User: How does this antibody Fv sit on its target, an AlpA family transcriptional regulator from an unclassified Limnohabitans?

Target: MEQHITPRKALRIDSVIERTGVSKTHLYRLIQAEKFPRPVKLSERVSVWDAALVDQWLSSKFEGVKA

Starting design: VH: QVQLVQSGAEVKKPGSSVKVSCKASGGTFSRSPISWVRQAPGQGLEWMGWILPVVGLFNYAQKFQGRVIITADESSNTAYMELNSLKSEDTAVYYCAKRNYIPSDSDDYDDVTIKEIWGQGTMVTVSS VL: DIVLTQTPLSLPVSLGDQASISCRSSQSLLDSDGDAAFHWYLQKPGQSPKLLIYKISNRESGVPDRFSGSGSGTDFTLKISRVEAEDLGVYFCSQMTELGNTTFGAGTKLELK

Predicted complex (target, then binder):
């Protein structure tokens, strides 16, 4: 039986904005509406996101779009 | 209500290593920073480092770089602190602490309420 | 490196006294919004430290309103309006950097005369 302890890539807010194209204000409104992955607090002023969850969200928004 | 339960007291020889566990019960711990702080007998508090388990980030105090290893096992809700090359000066009570940052309902995730719980402490004695 | 200097290191009191504990930082702790990651802890005899006041002036849940925190920049104060027996112990100030590096003051022992 395999055990996966996978280090996850963490994104700070600027990287999330760059990756998603969503402004900071809109991002937090989506979080409040439970329509975007919630961050975790590293410190009082620093939030980080799991990169895999952000990418999963992005993929879900483009589901059905043909290349 | 989350509680942190640490492993029992240890007596170690100089040059050896110790690994202290900190198990969260009654809730999730992976989304909160877990910090390690020690207190030598009759002395103040000394921060050693933290881990944020859900994303695998950690940071160590410069004094402990190269000697401390902080890890977590999400499946068991347990954090670990390993201190290598023990010296008599490492005799202390070692605490874990879990800090929850609770953002307001506003757009400002930097406006947080803080809740923090501490483990009971683990006495590590390094005797020559 | 940020250094926190607490004064006094020992504070003898009678029950019912007002107590005041100071903590001075070697650098300003204020961010651009005027907030600081500055906290007070109480460690009662034989117990683990417990968060008492966070972000300068906010009491953690269950902390009596006789405790108040204040300060700005480099100078921070914890006041106890009327000391009770359960308030005895060692008080620590602390600060945390953006990336979570934490420093504690040396502590102030609040003890009976």
């Amino acid at each position: 039986m395999e055990q996966h302890i996978t280090p996850r890539k963490a994104l700070r807010i600027d990287s999330v904005i760059e990756r998603t194209g969503v402004s900071k204000t809109h991002l937090y409104r989506l979080i409040q509406a439970e329509k975007f992955p919630r961050p975790v607090k590293l410190s009082e002023r620093v939030s980080v996101w799991d990169a895999a969850l952000v990418d999963q969200w992005l993929s879900s928004k483009f589901e059905g779009v043909k290349a | 209500q989350v509680q942190l339960v640490q492993s029992g007291a240890e007596v170690k020889k100089p040059g050896s290593s110790v690994k202290v566990s900190c198990k969260a019960s009654g809730g999730t711990f992976s989304r909160s920073p877990i910090s390690w702080v020690r207190q030598a007998p009759g002395q103040g508090l000394e921060w050693m480092g933290w881990i944020l388990p859900v994303v695998g980030l950690f940071n160590y105090a410069q004094k402990f770089q190269g000697r401390v290893i902080i890890t977590a096992d999400e499946s068991s809700n347990t954090a670990y602190m390993e201190l290598n090359s023990l010296k008599s000066e490492d005799t202390a009570v070692y605490y874990c602490a879990k800090r929850n940052y609770i953002p307001s309902d506003s757009d400002d995730y930097d406006d947080v309420t803080i809740k923090e719980i501490w483990g009971q402490g683990t006495m590590v004695t390094v005797s020559s | 490196d940020i250094v926190l200097t607490q004064t006094p290191l020992s504070l003898p009191v009678s029950l019912g006294d007002q107590a005041s504990i100071s903590c001075r930082s070697s650098q300003s702790l204020l961010d651009s919004d005027g907030d600081a990651a500055f906290h007070w802890y109480l460690q009662k005899p034989g117990q683990s430290p417990k968060l008492l006041i966070y972000k300068i002036s906010n009491r953690e849940s269950g902390v009596p309103d006789r405790f108040s925190g204040s300060g700005s920049g480099t100078d921070f104060t914890l006041k106890i309006s009327r000391v009770e027996a359960e308030d005895l112990g060692v008080y620590f100030c602390s600060q945390m950097t953006e990336l979570g590096n934490t420093t504690f003051g040396a502590g102030t022992k609040l003890e009976l005369k």

Expert: CDR-H1 and CDR-H2 cover the target's Val40 and Leu42, CDR-H3 reaches from Lys41 to the helix bearing Tyr28, and the light chain meets Glu44, Arg45 and Arg12. All structures and outcomes here are a model's predictions, plausible but never measured. Antibody residues carry H: or L:, target residues have no prefix, and numbering runs sequentially along each chain.

User: What comes of H:tyrosine 101 to arginine, H:aspartate 107 to arginine, H:aspartate 110 to serine and L:aspartate 35 to serine?

Expert: Computed binding drops sharply, leaving no reliable pose. In the starting design, H:Tyr101 lies against Lys41, Ser43 and Glu44, while H:Asp107 and H:Asp110 pair with Arg29 and Lys41. Adding positive charge near these basic residues probably hurts, though no mutation is isolated.

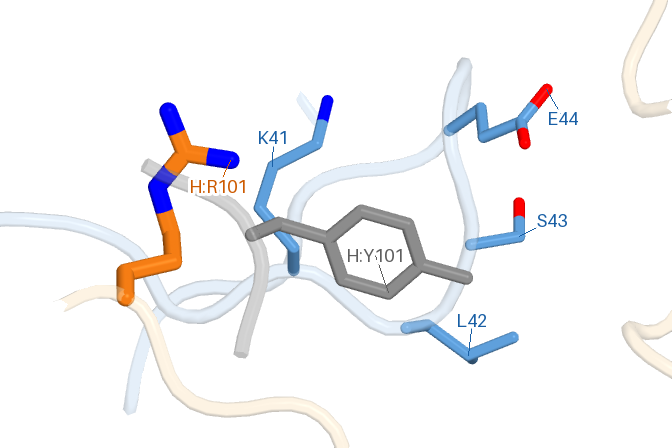
H:tyrosine 101 to arginine overlaid on the earlier pose near Lys41 to Glu44, with the old side chain gray, the new orange and target residues blue. Each close-up shows one of several predicted models, with close polar atoms joined by dashes; the text follows the consensus of the predictions, so the two can differ.

User: And H:proline 33 to alanine?

Expert: The modelled interaction gets weaker, and its geometry is uncertain. This CDR-H1 proline rests on Leu42, and alanine may lose both that fit and the ring's rigidity.

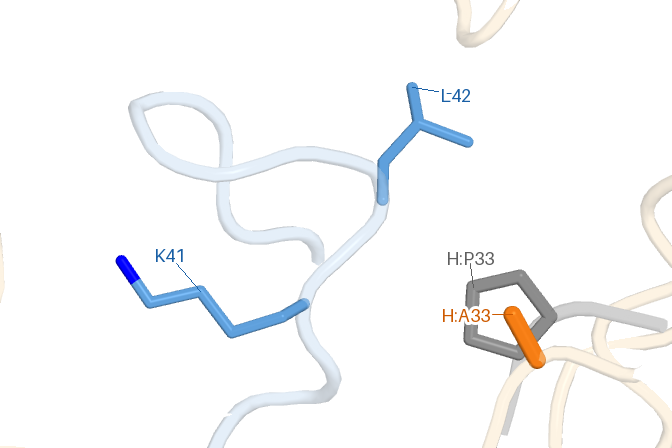
H:proline 33 to alanine, beside Lys41 and Leu42.

User: What about H:leucine 52 to phenylalanine, H:isoleucine 114 to valine, L:aspartate 35 to tyrosine and L:glutamate 98 to lysine?

Expert: The set is predicted to be deleterious, with no dependable placement. It alters H:Leu52 against Val40 and Leu42, and H:Ile114 against Glu44. Reversing the charge that pairs L:Glu98 with Arg12 is one plausible cause.

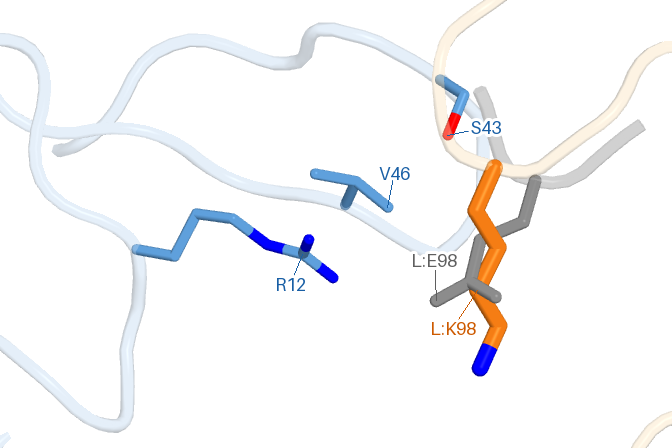
L:glutamate 98 to lysine, with Arg12, Ser43 and Val46.

User: Suppose we combine H:valine 55 to isoleucine, H:tyrosine 101 to phenylalanine and H:aspartate 105 to serine?

Expert: Computed binding stays about level, so the starting design remains the running best. H:Ile55 trades Ala10 and Asp50 for Val48 and a backbone hydrogen bond with Arg8. H:Phe101 adds Leu42 to the tyrosine's contacts, while H:Ser105 loses a backbone hydrogen bond to Gln32. Gains and losses may cancel.

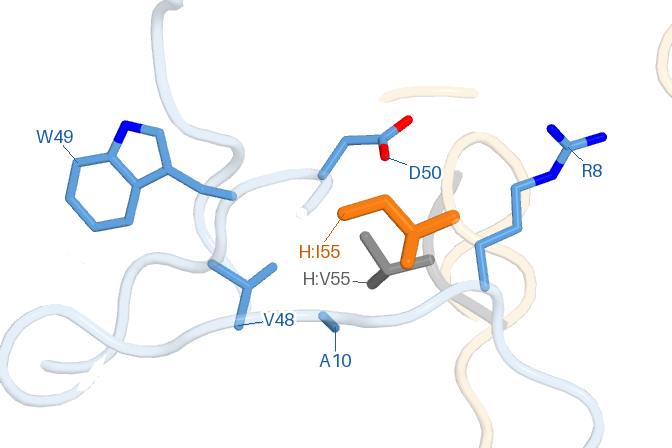
H:valine 55 to isoleucine, among Arg8, Ala10, Val48 and Asp50.

User: How about H:leucine 52 to phenylalanine, H:arginine 99 to tryptophan, L:aspartate 31 to tyrosine and L:leucine 99 to phenylalanine?

Expert: The modelled interaction gets much weaker, and no convincing pose emerges. L:Asp31 can no longer form its salt bridge with Arg45, and the bulky rings may crowd the surface around Leu42 and Glu44.

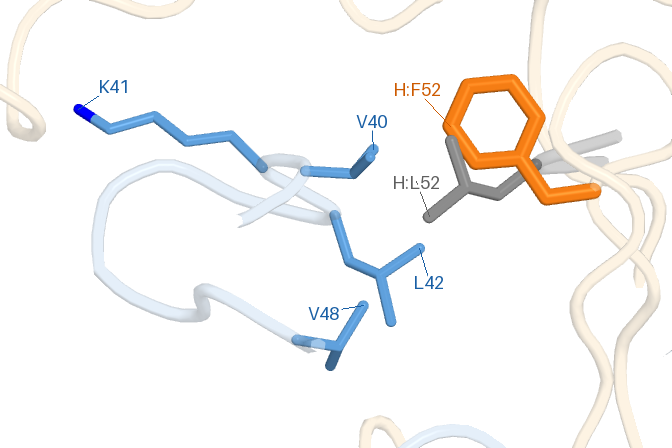
H:leucine 52 to phenylalanine, near Val40, Leu42 and Val48.

User: What does H:valine 55 to glutamine do?

Expert: It is predicted to be strongly deleterious, and the complex cannot be placed reliably. The CDR-H2 valine touches Ala10 and Asp50, and a polar amide probably suits this partly hydrophobic patch poorly.

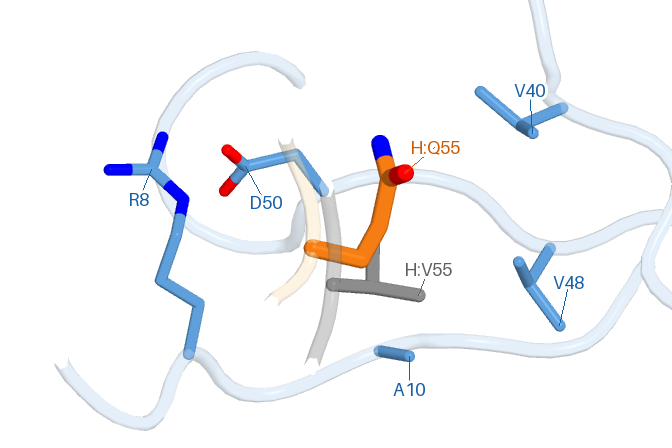
H:valine 55 to glutamine, near Ala10, Val40, Val48 and Asp50.

User: And L:isoleucine 56 to valine?

Expert: The prediction is neutral, and the mutation is not kept. Neither side chain makes lasting target contact in CDR-L2. The L:Glu98 salt bridge with Arg12 disappears at no evident cost.

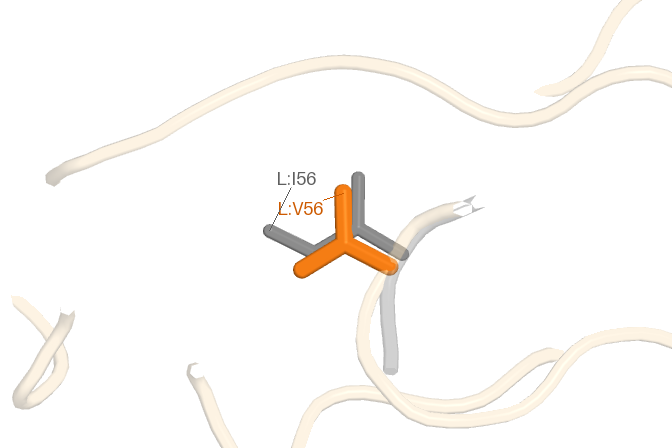
L:isoleucine 56 to valine, with no target residue near enough to draw.

User: What happens with H:aspartate 110 to histidine?

Expert: Computed binding hardly moves, so the aspartate stays. This CDR-H3 position exchanges its Lys41 salt bridge for packing against Arg45, which may compensate. The L:Glu98 bridge to Arg12 again lapses.

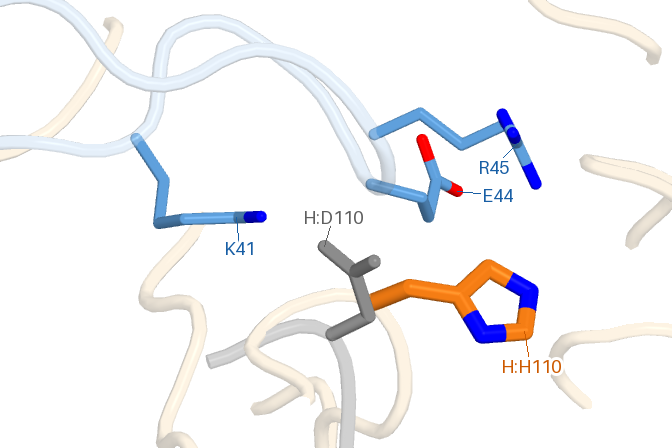
H:aspartate 110 to histidine, with Lys41, Glu44 and Arg45.

User: How do H:serine 106 to aspartate, L:alanine 37 to serine and L:asparagine 58 to aspartate fare together?

Expert: The modelled interaction gets stronger, making this the running best. In CDR-L1, L:Ser37 hydrogen-bonds to Glu44, which alanine only rests against. Neither new aspartate has a steady partner, and position 106 loses its backbone hydrogen bond to Gln32. However, H:Asp108 now meets Tyr28, and H:Asp110 pairs with Lys24. Both the new hydroxyl and the added negative charge may help.

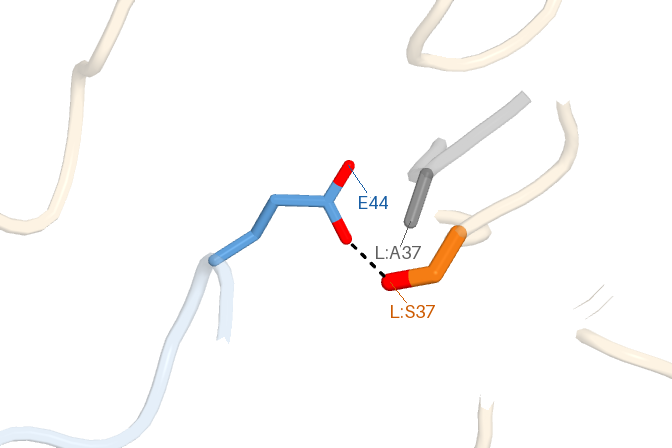
L:alanine 37 to serine, beside Glu44.

User: From there, what about H:proline 33 to methionine?

Expert: Computed binding goes down. Methionine lies against Leu42, which proline now only grazes, but H:Arg31 loses its packing on Val40, H:Asp108 on Tyr28 and H:Tyr109 on Lys41. With alanine also unfavorable, proline's value may lie in shaping the loop.

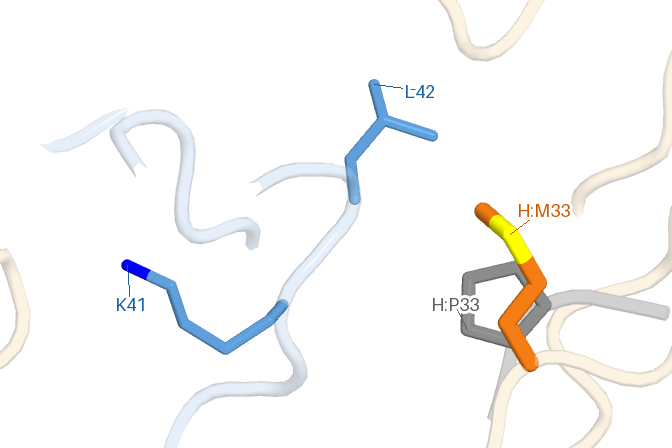
H:proline 33 to methionine, beside Lys41 and Leu42.

User: And H:arginine 31 to phenylalanine, H:leucine 52 to methionine, L:methionine 96 to threonine and L:glutamate 98 to phenylalanine?

Expert: Together they are predicted to be highly deleterious, with no trustworthy pose. Phenylalanine side chains can replace neither H:Arg31's hydrogen bond to the Pro39 backbone nor L:Glu98's bridge to Arg12. The other mutations alter packing at Val40, Leu42 and Ser43, so the cause is unresolved.

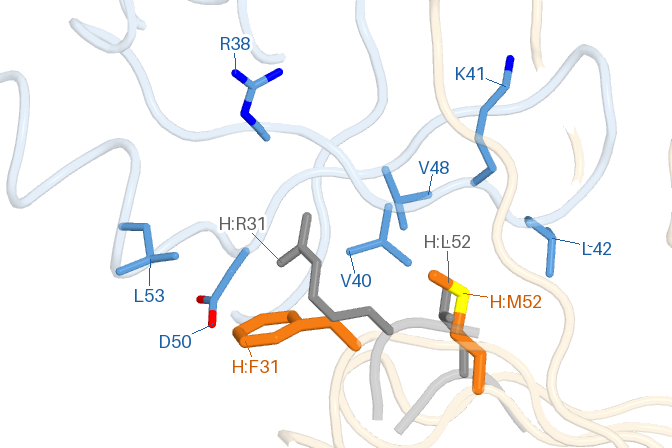
H:leucine 52 to methionine and H:arginine 31 to phenylalanine, near Arg38, Val40 and Leu42.

User: What does H:tyrosine 101 to phenylalanine do alone?

Expert: The modelled interaction gets far weaker. Without its hydroxyl, this CDR-H3 ring leaves Glu44 for Leu42, while H:Leu52 loses Leu42 and L:Asp35 its bridge to Arg45. The hydroxyl may help position the ring. Since the earlier combination containing this mutation comes out neutral, the surrounding sequence seems to matter.

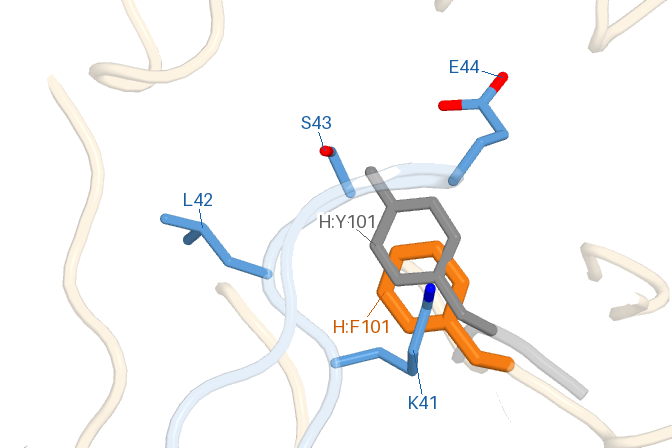
H:tyrosine 101 to phenylalanine, along Lys41 to Glu44.

User: How about H:valine 55 to phenylalanine?

Expert: Computed binding goes up, and this becomes the running best. Valine here touches Val40 and Asp50, while the ring also reaches Arg8, Ala10, Val48 and Trp49, although H:Leu57 loses Ala10. A broad nonpolar side chain apparently fills this patch better than valine or polar glutamine.

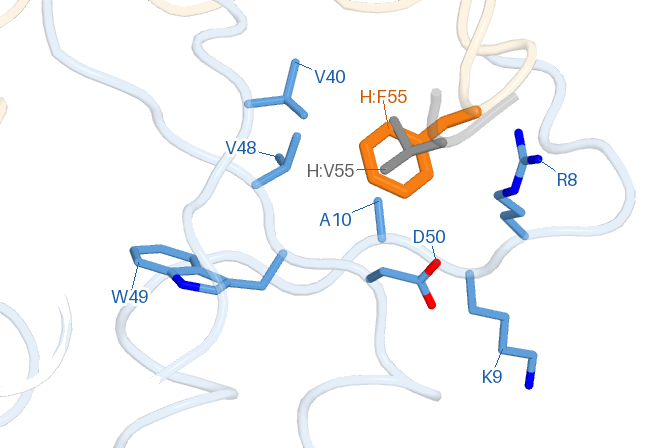
H:valine 55 to phenylalanine, among Arg8, Ala10, Val40, Val48, Trp49 and Asp50.

User: What follows from H:phenylalanine 55 to threonine, H:tyrosine 101 to glutamine, L:aspartate 35 to glycine and L:glutamate 98 to arginine?

Expert: Computed binding falls steeply, and the pose is left in doubt. Both rings lose their broad packing surfaces, and the acids pairing with Arg45 and Arg12 are gone. Any of these losses could contribute.

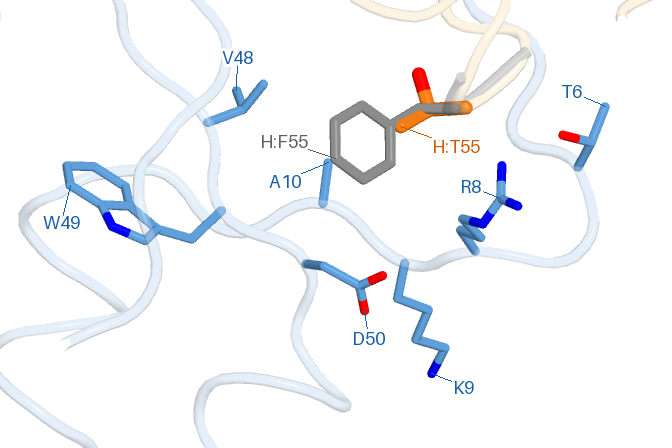
H:phenylalanine 55 to threonine overlaid on the earlier pose, near Arg8, Ala10, Val48 and Trp49.

User: And H:asparagine 100 to aspartate, H:serine 104 to glutamate, L:aspartate 35 to histidine and L:phenylalanine 38 to leucine?

Expert: The combination is predicted to be beneficial and becomes the running best. Contacts do not explain why: L:His35 only brushes Arg45, giving up the aspartate's salt bridge, and the other positions have no lasting target contact before or after. A more acidic CDR-H3 may suit the nearby basic surface.

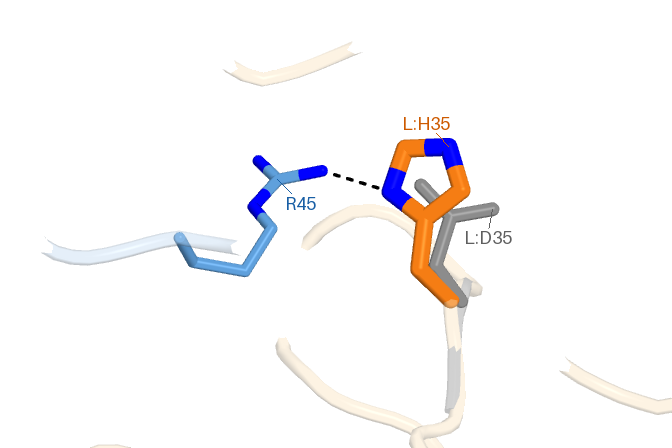
L:aspartate 35 to histidine, beside Arg45.

User: What about H:tyrosine 101 to glutamate?

Expert: The modelled interaction gets much weaker. Glutamate keeps only Lys41 of the tyrosine's contacts, and the pose shifts. H:Arg99 gains a bridge to Glu44, but H:Tyr109 and H:Asp110 lose their bonds to Lys41. Losing the ring and placing an acid near Glu44 probably both hurt.

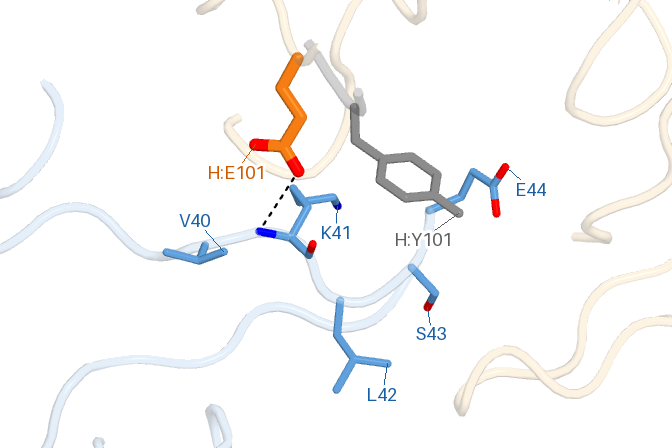
H:tyrosine 101 to glutamate, along Val40 to Glu44.

User: Which design is best overall?

Expert: The one carrying H:Phe55, H:Asp100, H:Glu104, H:Asp106, L:His35, L:Ser37, L:Leu38 and L:Asp58. Its computed binding is far above the starting design's, and its interface is confidently predicted.

Final design: VH: QVQLVQSGAEVKKPGSSVKVSCKASGGTFSRSPISWVRQAPGQGLEWMGWILPVFGLFNYAQKFQGRVIITADESSNTAYMELNSLKSEDTAVYYCAKRDYIPEDDDDYDDVTIKEIWGQGTMVTVSS VL: DIVLTQTPLSLPVSLGDQASISCRSSQSLLDSDGHASLHWYLQKPGQSPKLLIYKISDRESGVPDRFSGSGSGTDFTLKISRVEAEDLGVYFCSQMTELGNTTFGAGTKLELK

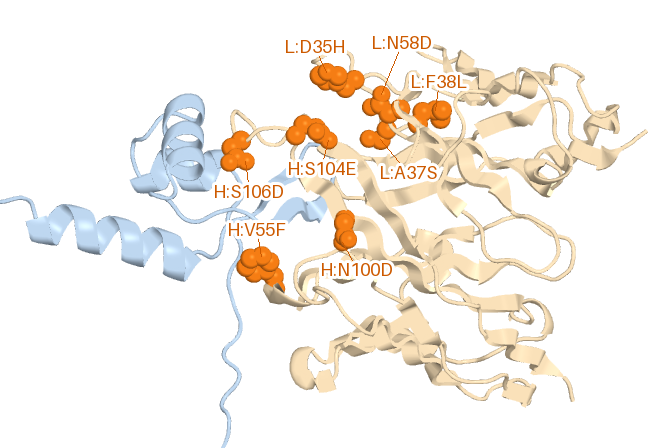
The final complex, with the target pale blue, the binder pale orange and mutated side chains as orange spheres.

User: So what does this target want from a binder?

Expert: The predictions favor nonpolar cover over its strands: H:Phe55 against Ala10, Val40, Val48 and Trp49, H:Leu52 on Val40, and H:Pro33 and H:Trp50 on Leu42. They favor tyrosine at H:101, along Lys41, Ser43 and Glu44, while H:Tyr109 spans Tyr28, Ile31 and Lys41.

Around this core, the best model offers Glu44 hydrogen bonds from L:Ser37 and L:His39, and meets basic residues with acids: H:Asp106 at Arg38, H:Asp110 at Lys24, Lys41 and Arg45, L:Asp31 and L:Asp33 at Arg45, and L:Glu98 at Arg12. Not every salt bridge appears essential.

The predictions argue against replacing H:Pro33 or H:Tyr101 and against a polar side chain at H:55. More tentatively, since the evidence comes from combined mutations, they disfavor crowding H:52 or turning interface acids into bases.